The target is a DUF2202 domain-containing protein from Microthrix.

Target sequence: MDAHEPSGTLTDREIEDLLMALDDEYKARATYRQVLADFGEVRPFSNIVEAEQRHIDALLVLFERYGIEVPDDPWPGQAPRFSSIEDACQAGVQDEIDNAALYDRLLAGTEREDLLATYRNLQRASQENHLPAFERHAQPGEKGGGGRGGQGPGGEGPEGQGRGGQRRRRRSGEQGRP

Starting minibinder sequence: QALLENESASSLVARILKLIANFPPKIQRNRYRILRAMLRRYERSGGDDDEELRRELRWFIRYLERFLEHQRRRQ

Backbone model:
């Protein structure tokens, strides 16, 4: 491996990192789709799932460019389910923290501009848009974050009164868009 | 987790294989693919004492452990 191989062949590290990134985005998409199926079109999941699809699409461009076999998405039917929207948002906070940390690792593993640009964009979305959105909706008495779209049906059976997680601030991205 | 810092690469791989076995079968395949790619990266230089390999394996263990706790609770 050397730094002047910008042609069309990725290093083993770069391939491993792409596989991890795609799997993580697949998991996120499947998780948030499951929340929407269970609770209806609720924020922030309705907006974030569309962003996850765009992230997958961006990664797939790199798979095609470098001739890497694309794994099937294994997560449909295997995603976690939640008893309340609050619990789902708390999990979303942790997922976005973990996702951003994954991209820290991936950014250190390449000098290729196209990989770097993609990883920076996906990490920025996680840190500056998704994380604050989940934090706002995980708080009791949440204030004025985007419109109050229709709430899901509250889940099946008795809803847990999920305990509010700790508020976690990363950036000033609390102006997250719906 | 202090103990993981002193473990050999072989021991860390054994832990990873045990963790992967706890996932549903469809998820296991992708996890094995990732582990294989990671190990191939160190195929020429890797030994039980390769510090960079051990650091990468410890990171992967933590990643797997977080997901398993999440999955177990929300099945």
């Amino acid at each position: 491996m050397d730094a002047h191989e910008p042609s069309g062949t990725l290093t083993d590290r770069e391939i491993e990192d792409l596989l991890m990134a795609l799997d993580d985005e697949y998991k996120a998409r499947a998780t948030y789709r499951q929340v929407l199926a269970d609770f209806g079109e609720v924020r922030p999941f309705s907006n974030i799932v569309e962003a996850e699809q765009r992230h997958i699409d961006a990664l797939l461009v790199l798979f095609e460019r470098y001739g890497i076999e694309v794994p099937d998405d294994p997560w449909p039917g295997q995603a976690p389910r939640f008893s309340s929207i609050e619990d789902a948002c708390q999990a979303g906070v942790q997922d976005e923290i973990d996702n951003a940390a994954l991209y820290d690792r991936l950014l250190a593993g390449t000098e290729r501009e196209d990989l770097l640009a993609t990883y920076r964009n996906l990490q920025r979305a996680s840190q500056e848009n998704h994380l604050p959105a989940f934090e706002r909706h995980a708080q009791p008495g949440e204030k004025g974050g985007g419109g109050r779209g229709g709430q899901g049906p509250g889940g099946e059976g008795p809803e847990g009164q999920g305990r509010g997680g700790q508020r976690r601030r990363r950036r000033s991205g609390e102006q997250g868009r719906p | 987790q202090a103990l993981l810092e002193n473990e050999s690469a072989s021991s860390l791989v054994a832990r990873i294989l045990k963790l992967i076995a706890n996932f549903p079968p469809k998820i296991q395949r992708n996890r094995y693919r990732i582990l294989r790619a990671m190990l191939r990266r160190y195929e020429r230089s890797g030994g039980d004492d390769d510090e960079e390999l051990r650091r990468e394996l410890r990171w992967f263990i933590r990643y797997l452990e977080r997901f398993l706790e999440h999955q177990r609770r929300r099945q």

All structures and changes in binding described here are computational predictions, unconfirmed by measurement.

The first design, R33T, is predicted to bind about as strongly as the starting binder. R33, in the binder's second helix, lies against target L19 and hydrogen-bonds to the backbone of E69. Threonine only grazes L19, while binder R44 and E56 gain salt bridges to target D12 and R13, which may offset the loss. The starting binder remains the working design.

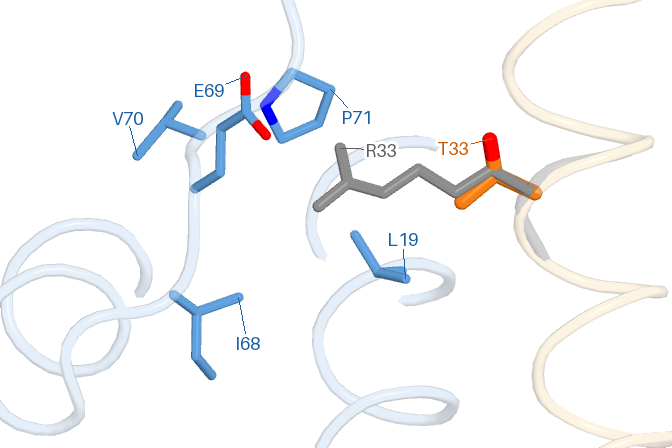
R33T near target L19 and E69, with the old side chain in gray, the new one in orange and target residues in blue. The close-ups each come from a single predicted structure, whose polar contacts are dashed; a bond that most other predictions lack is treated as absent in the text.

When I34L is modeled, the complex is essentially unaffected. Either side chain rests against target M20 from the second helix, suggesting that this nonpolar contact tolerates a change in branching. Binder R44 again pairs with target D12, but the mutation is not kept.

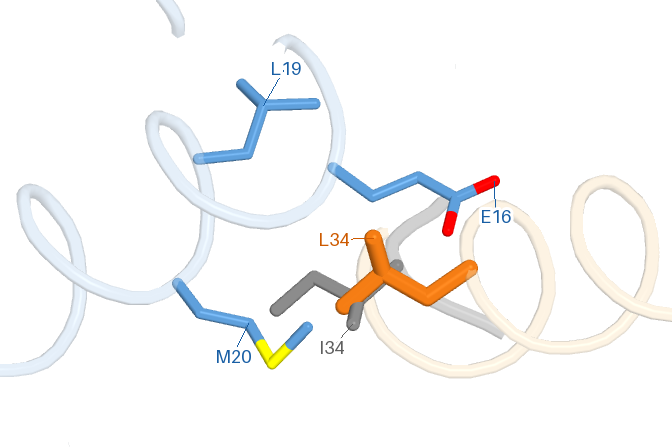
I34L beside target E16, L19 and M20.

In the R41I design, predicted recognition of the target is far poorer. R41, further along the same helix, touches target D12 and R13 and forms a salt bridge with E16, despite the nearby positive charges of R13 and R105. Isoleucine yields no reliable pose, so its contacts cannot be read, but a nonpolar side chain probably suits this charged patch poorly. R41 stays.

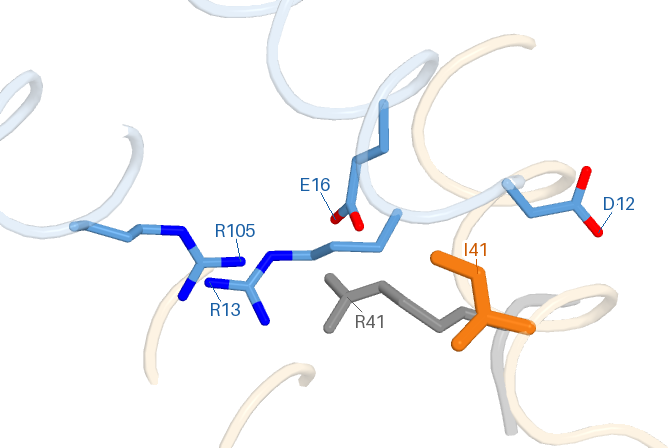
R41I with target D12, R13, E16 and R105.

Against the working design, K26P roughly ties on predicted affinity. Lysine and proline alike only brush target loop residues P74 and Q78, and binder R44 gains its bridge to target D12. The position lies at the start of the second helix, where proline is generally easier to accommodate. The mutation is not adopted.

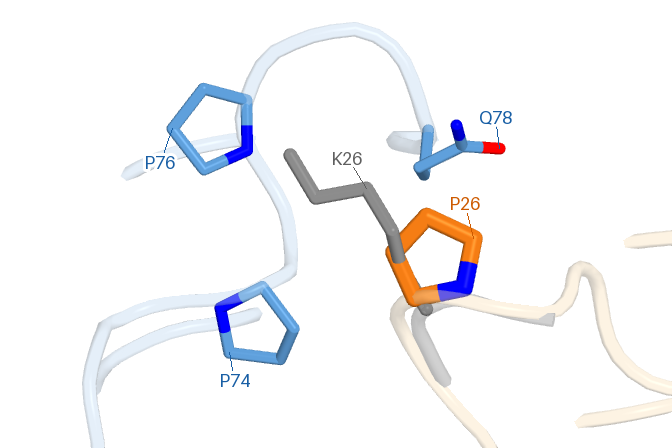
K26P next to target P74, P76 and Q78.

The R41N design shows reduced binding in the prediction and is dropped. Asparagine is polar, but it is short and neutral and cannot reproduce the salt bridge to target E16. The pose is again uncertain. Together with R41I, this suggests that the position needs arginine's charge or reach, and that polarity alone is insufficient.

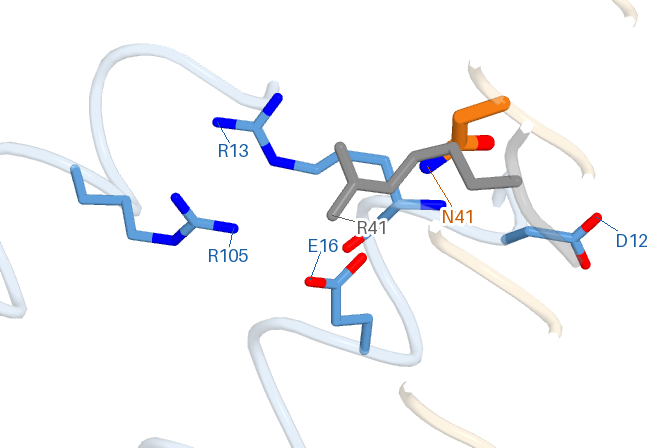
R41N with target D12, R13, E16 and R105.

Computed binding after H70A is about the same. H70, in the binder's third helix, makes only glancing contact with target P80, A91 and D95, and alanine makes no consistent contact. Binder R40 picks up a salt bridge to target D12. The histidine appears to contribute little, and the working design is unchanged.

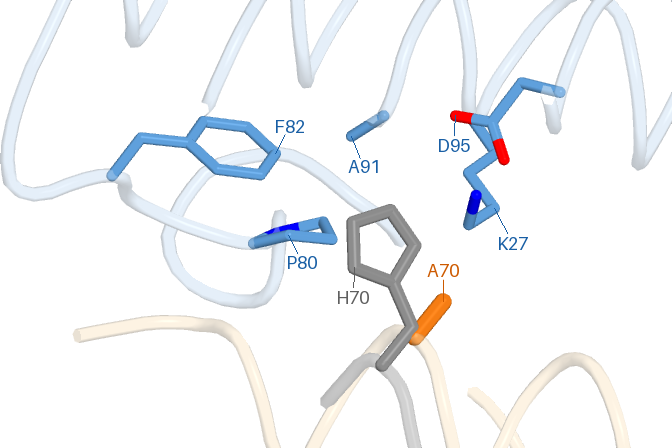
H70A among target K27, P80, F82, A91 and D95.

The F67L design is predicted to bind far more strongly and becomes the working design. From the third helix, leucine sits against target K27 and W75, just as phenylalanine does, so the contacts do not explain the gain. A smaller, more flexible nonpolar group may fit better between the lysine's carbon chain and the tryptophan ring.

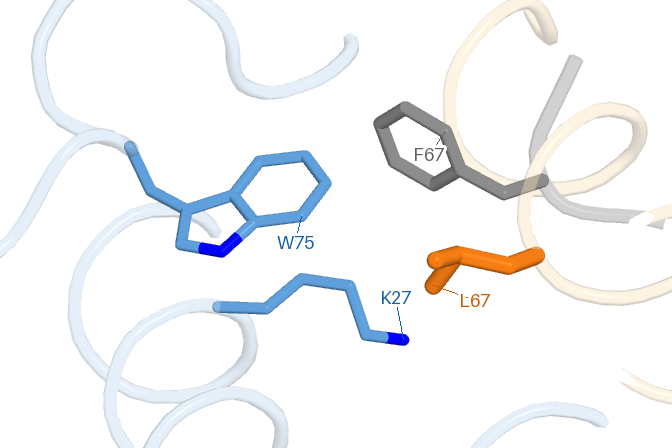
F67L against target K27 and W75.

When W59F is modeled on this background, the complex is stabilized. In the third helix, phenylalanine keeps tryptophan's contacts with target M20, L102 and R105. Elsewhere, binder K26, N30 and R33 gain hydrogen bonds to the backbone of target P76, D72 and E69, respectively. The smaller ring may let the second helix settle against that loop. W59F joins F67L in the working design.

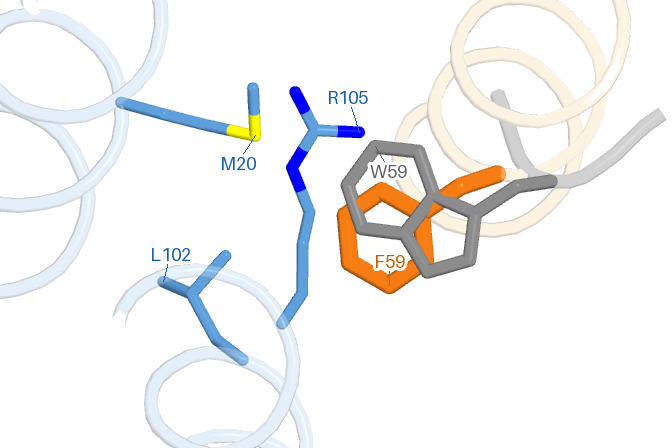
W59F against target M20, L102 and R105.

In the L67H design, predicted recognition is far poorer than in the working design. Histidine still touches target K27 and hydrogen-bonds to D24, but gives up W75. Binder Y63 and H70 gain hydrogen bonds and N30 meets target P71, while binder K26 loses its bond to target P76 and binder R73 leaves target F82. The new polar contacts apparently cannot replace nonpolar packing, and L67 stays.

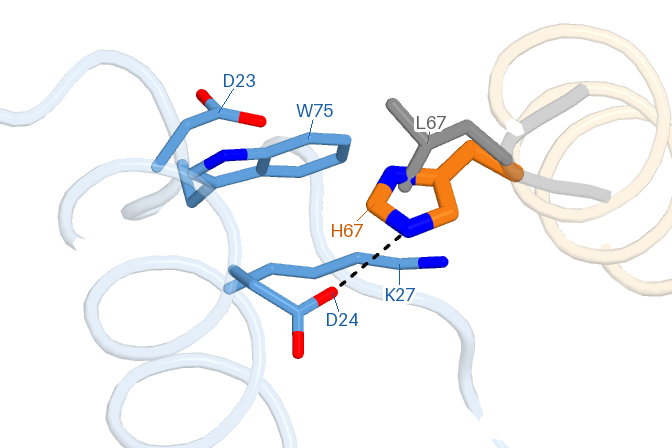
L67H with target D23, D24, K27 and W75.

Against the working design, E56D wins on predicted affinity and is carried forward. In that design, E56 of the third helix forms a salt bridge with target R13. The shorter aspartate contacts and pairs with both R13 and R105, although it too lies near the negative E16. Binder R41 also no longer sits close to target R13. Better placement of the same charge plausibly accounts for the gain.

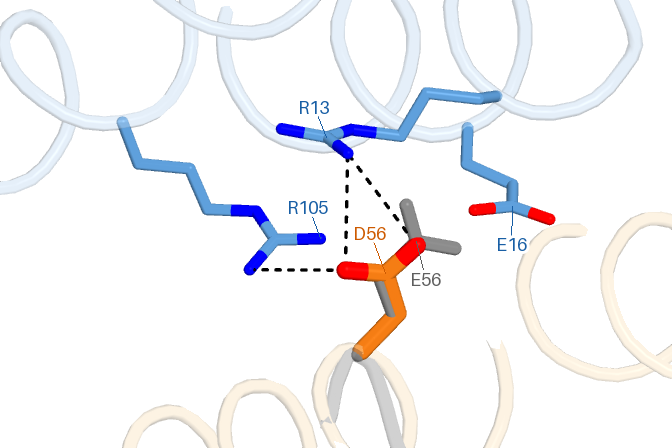
E56D with target R13, E16 and R105, the old binder superimposed on the new pose.

L67H, now modeled with D56 present, shows greatly reduced predicted binding and is discarded. Histidine again trades contact with target W75 for a hydrogen bond to D24. Binder N30 and Y63 make new contacts, but D56 loses its salt bridge to target R13. The repeated result supports a preference for a nonpolar residue at binder position 67.

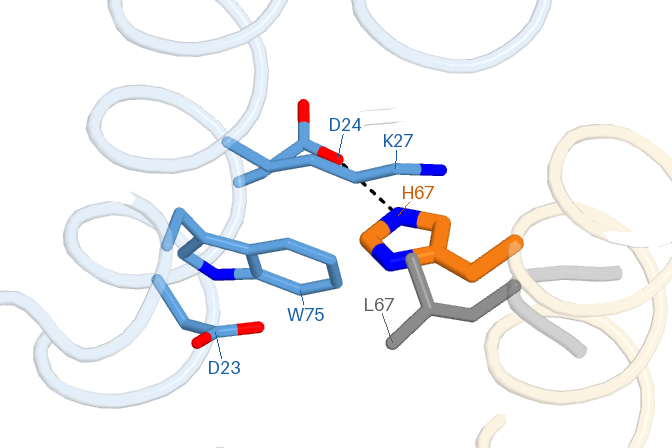
L67H in the D56 background, with target D23, D24, K27 and W75.

Computed binding after F59R is weaker, so F59 is retained. Arginine loses the ring's contacts with target M20 and L102 and places a positive charge against R105. Binder R41 also draws close to target R13 and loses its packing against D12, as does binder D56 against target R13. Repulsion in this arginine-rich area is a likely cause.

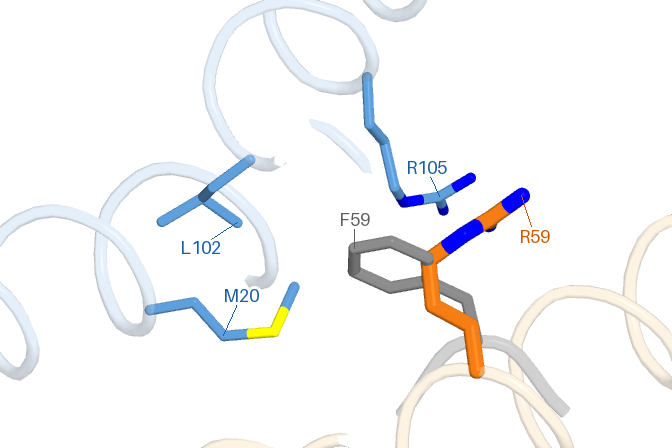
F59R with target M20, L102 and R105.

The F59S design is expected to bind about as strongly as the working design and is not adopted. Serine also gives up target M20 and L102, but hydrogen-bonds to R105. Binder D56 exchanges its salt bridge with R105 for a hydrogen bond through its own backbone, and binder R41 nears target R13. The ring thus seems dispensable, which points to charge or bulk as the problem with F59R.

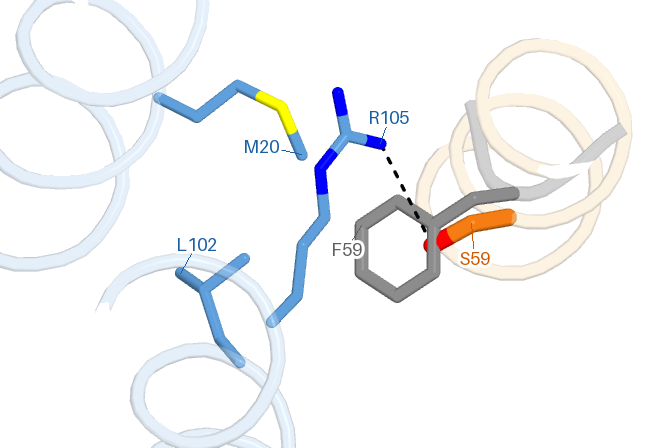
F59S with target M20, L102 and R105.

When L67R is modeled, the complex is destabilized, and leucine is kept. Arginine forms a salt bridge with target D24 but abandons K27 and W75. Binder N30 gains contact with target P71, while binder P24 and K26 lose contacts with target Q78, P74 and P76. As with histidine, reaching D24 seems not to repay the loss of W75.

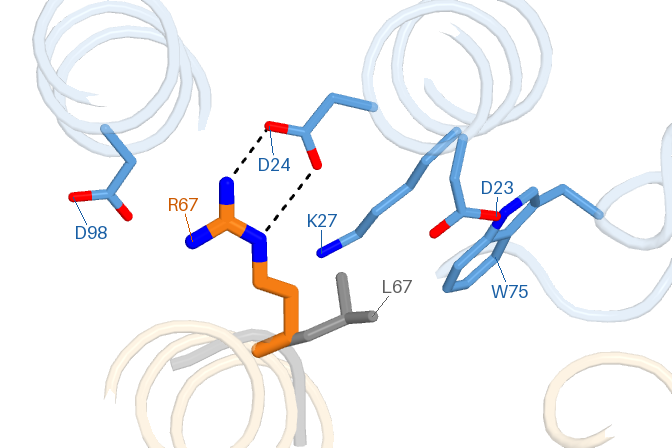
L67R with target D23, D24, K27, W75 and D98.

In the H70Y design, predicted recognition is roughly equal to that of the working design. Where histidine skims target K27, P80 and D95, tyrosine lies against K27, W75 and P80 and hydrogen-bonds to T31. Binder P24, however, loses contact with target Q78. The added contacts bring no clear benefit, and the mutation is left out.

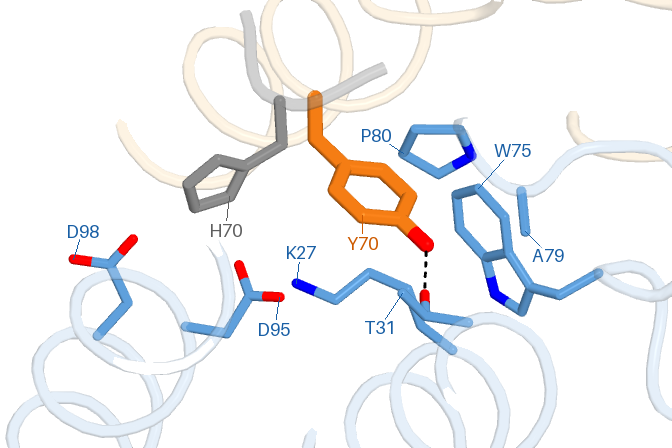
H70Y with target K27, T31, W75 and P80.

The best design overall is E56D+W59F+F67L, which has a confidently modeled interface and is predicted to bind far more strongly than the starting binder.

Final sequence: QALLENESASSLVARILKLIANFPPKIQRNRYRILRAMLRRYERSGGDDDEELRRDLRFFIRYLERLLEHQRRRQ

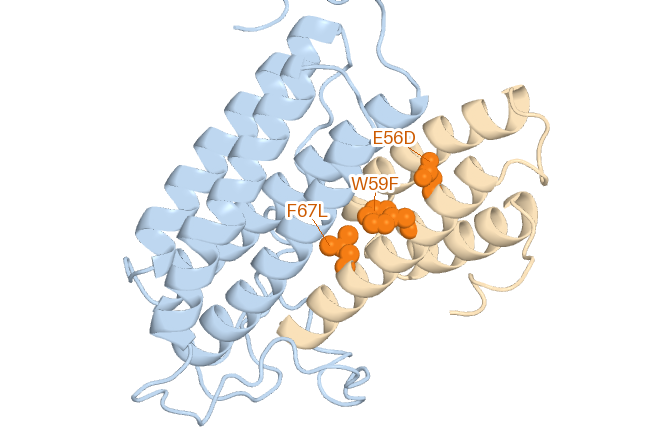
The final complex, with the target in pale blue, the binder in pale orange and the side chains that differ from the start as orange spheres.

The predictions favor a binder that pairs charges with the target's D12, R13, E16 and R105 while covering M20 and W75 with modestly sized nonpolar groups. At binder position 67, leucine against target K27 and W75 is preferred to phenylalanine, and histidine and arginine are best avoided despite their bonds to target D24. Position 41 favors arginine, facing target E16, over isoleucine or asparagine. Position 56 favors aspartate between target R13 and R105. At position 59, phenylalanine is preferred to tryptophan and serine is tolerated, but a positive charge beside target R105 is disfavored.

Binder R31 and Y63 keep their polar contacts with target D23 and D24 in the final model, though neither is tested by mutation. Position 34 accepts isoleucine or leucine against target M20, and the mutations tried at binder positions 26, 33 and 70 change little. Each predicted gain comes from a somewhat smaller side chain of similar chemistry at a position already touching the target.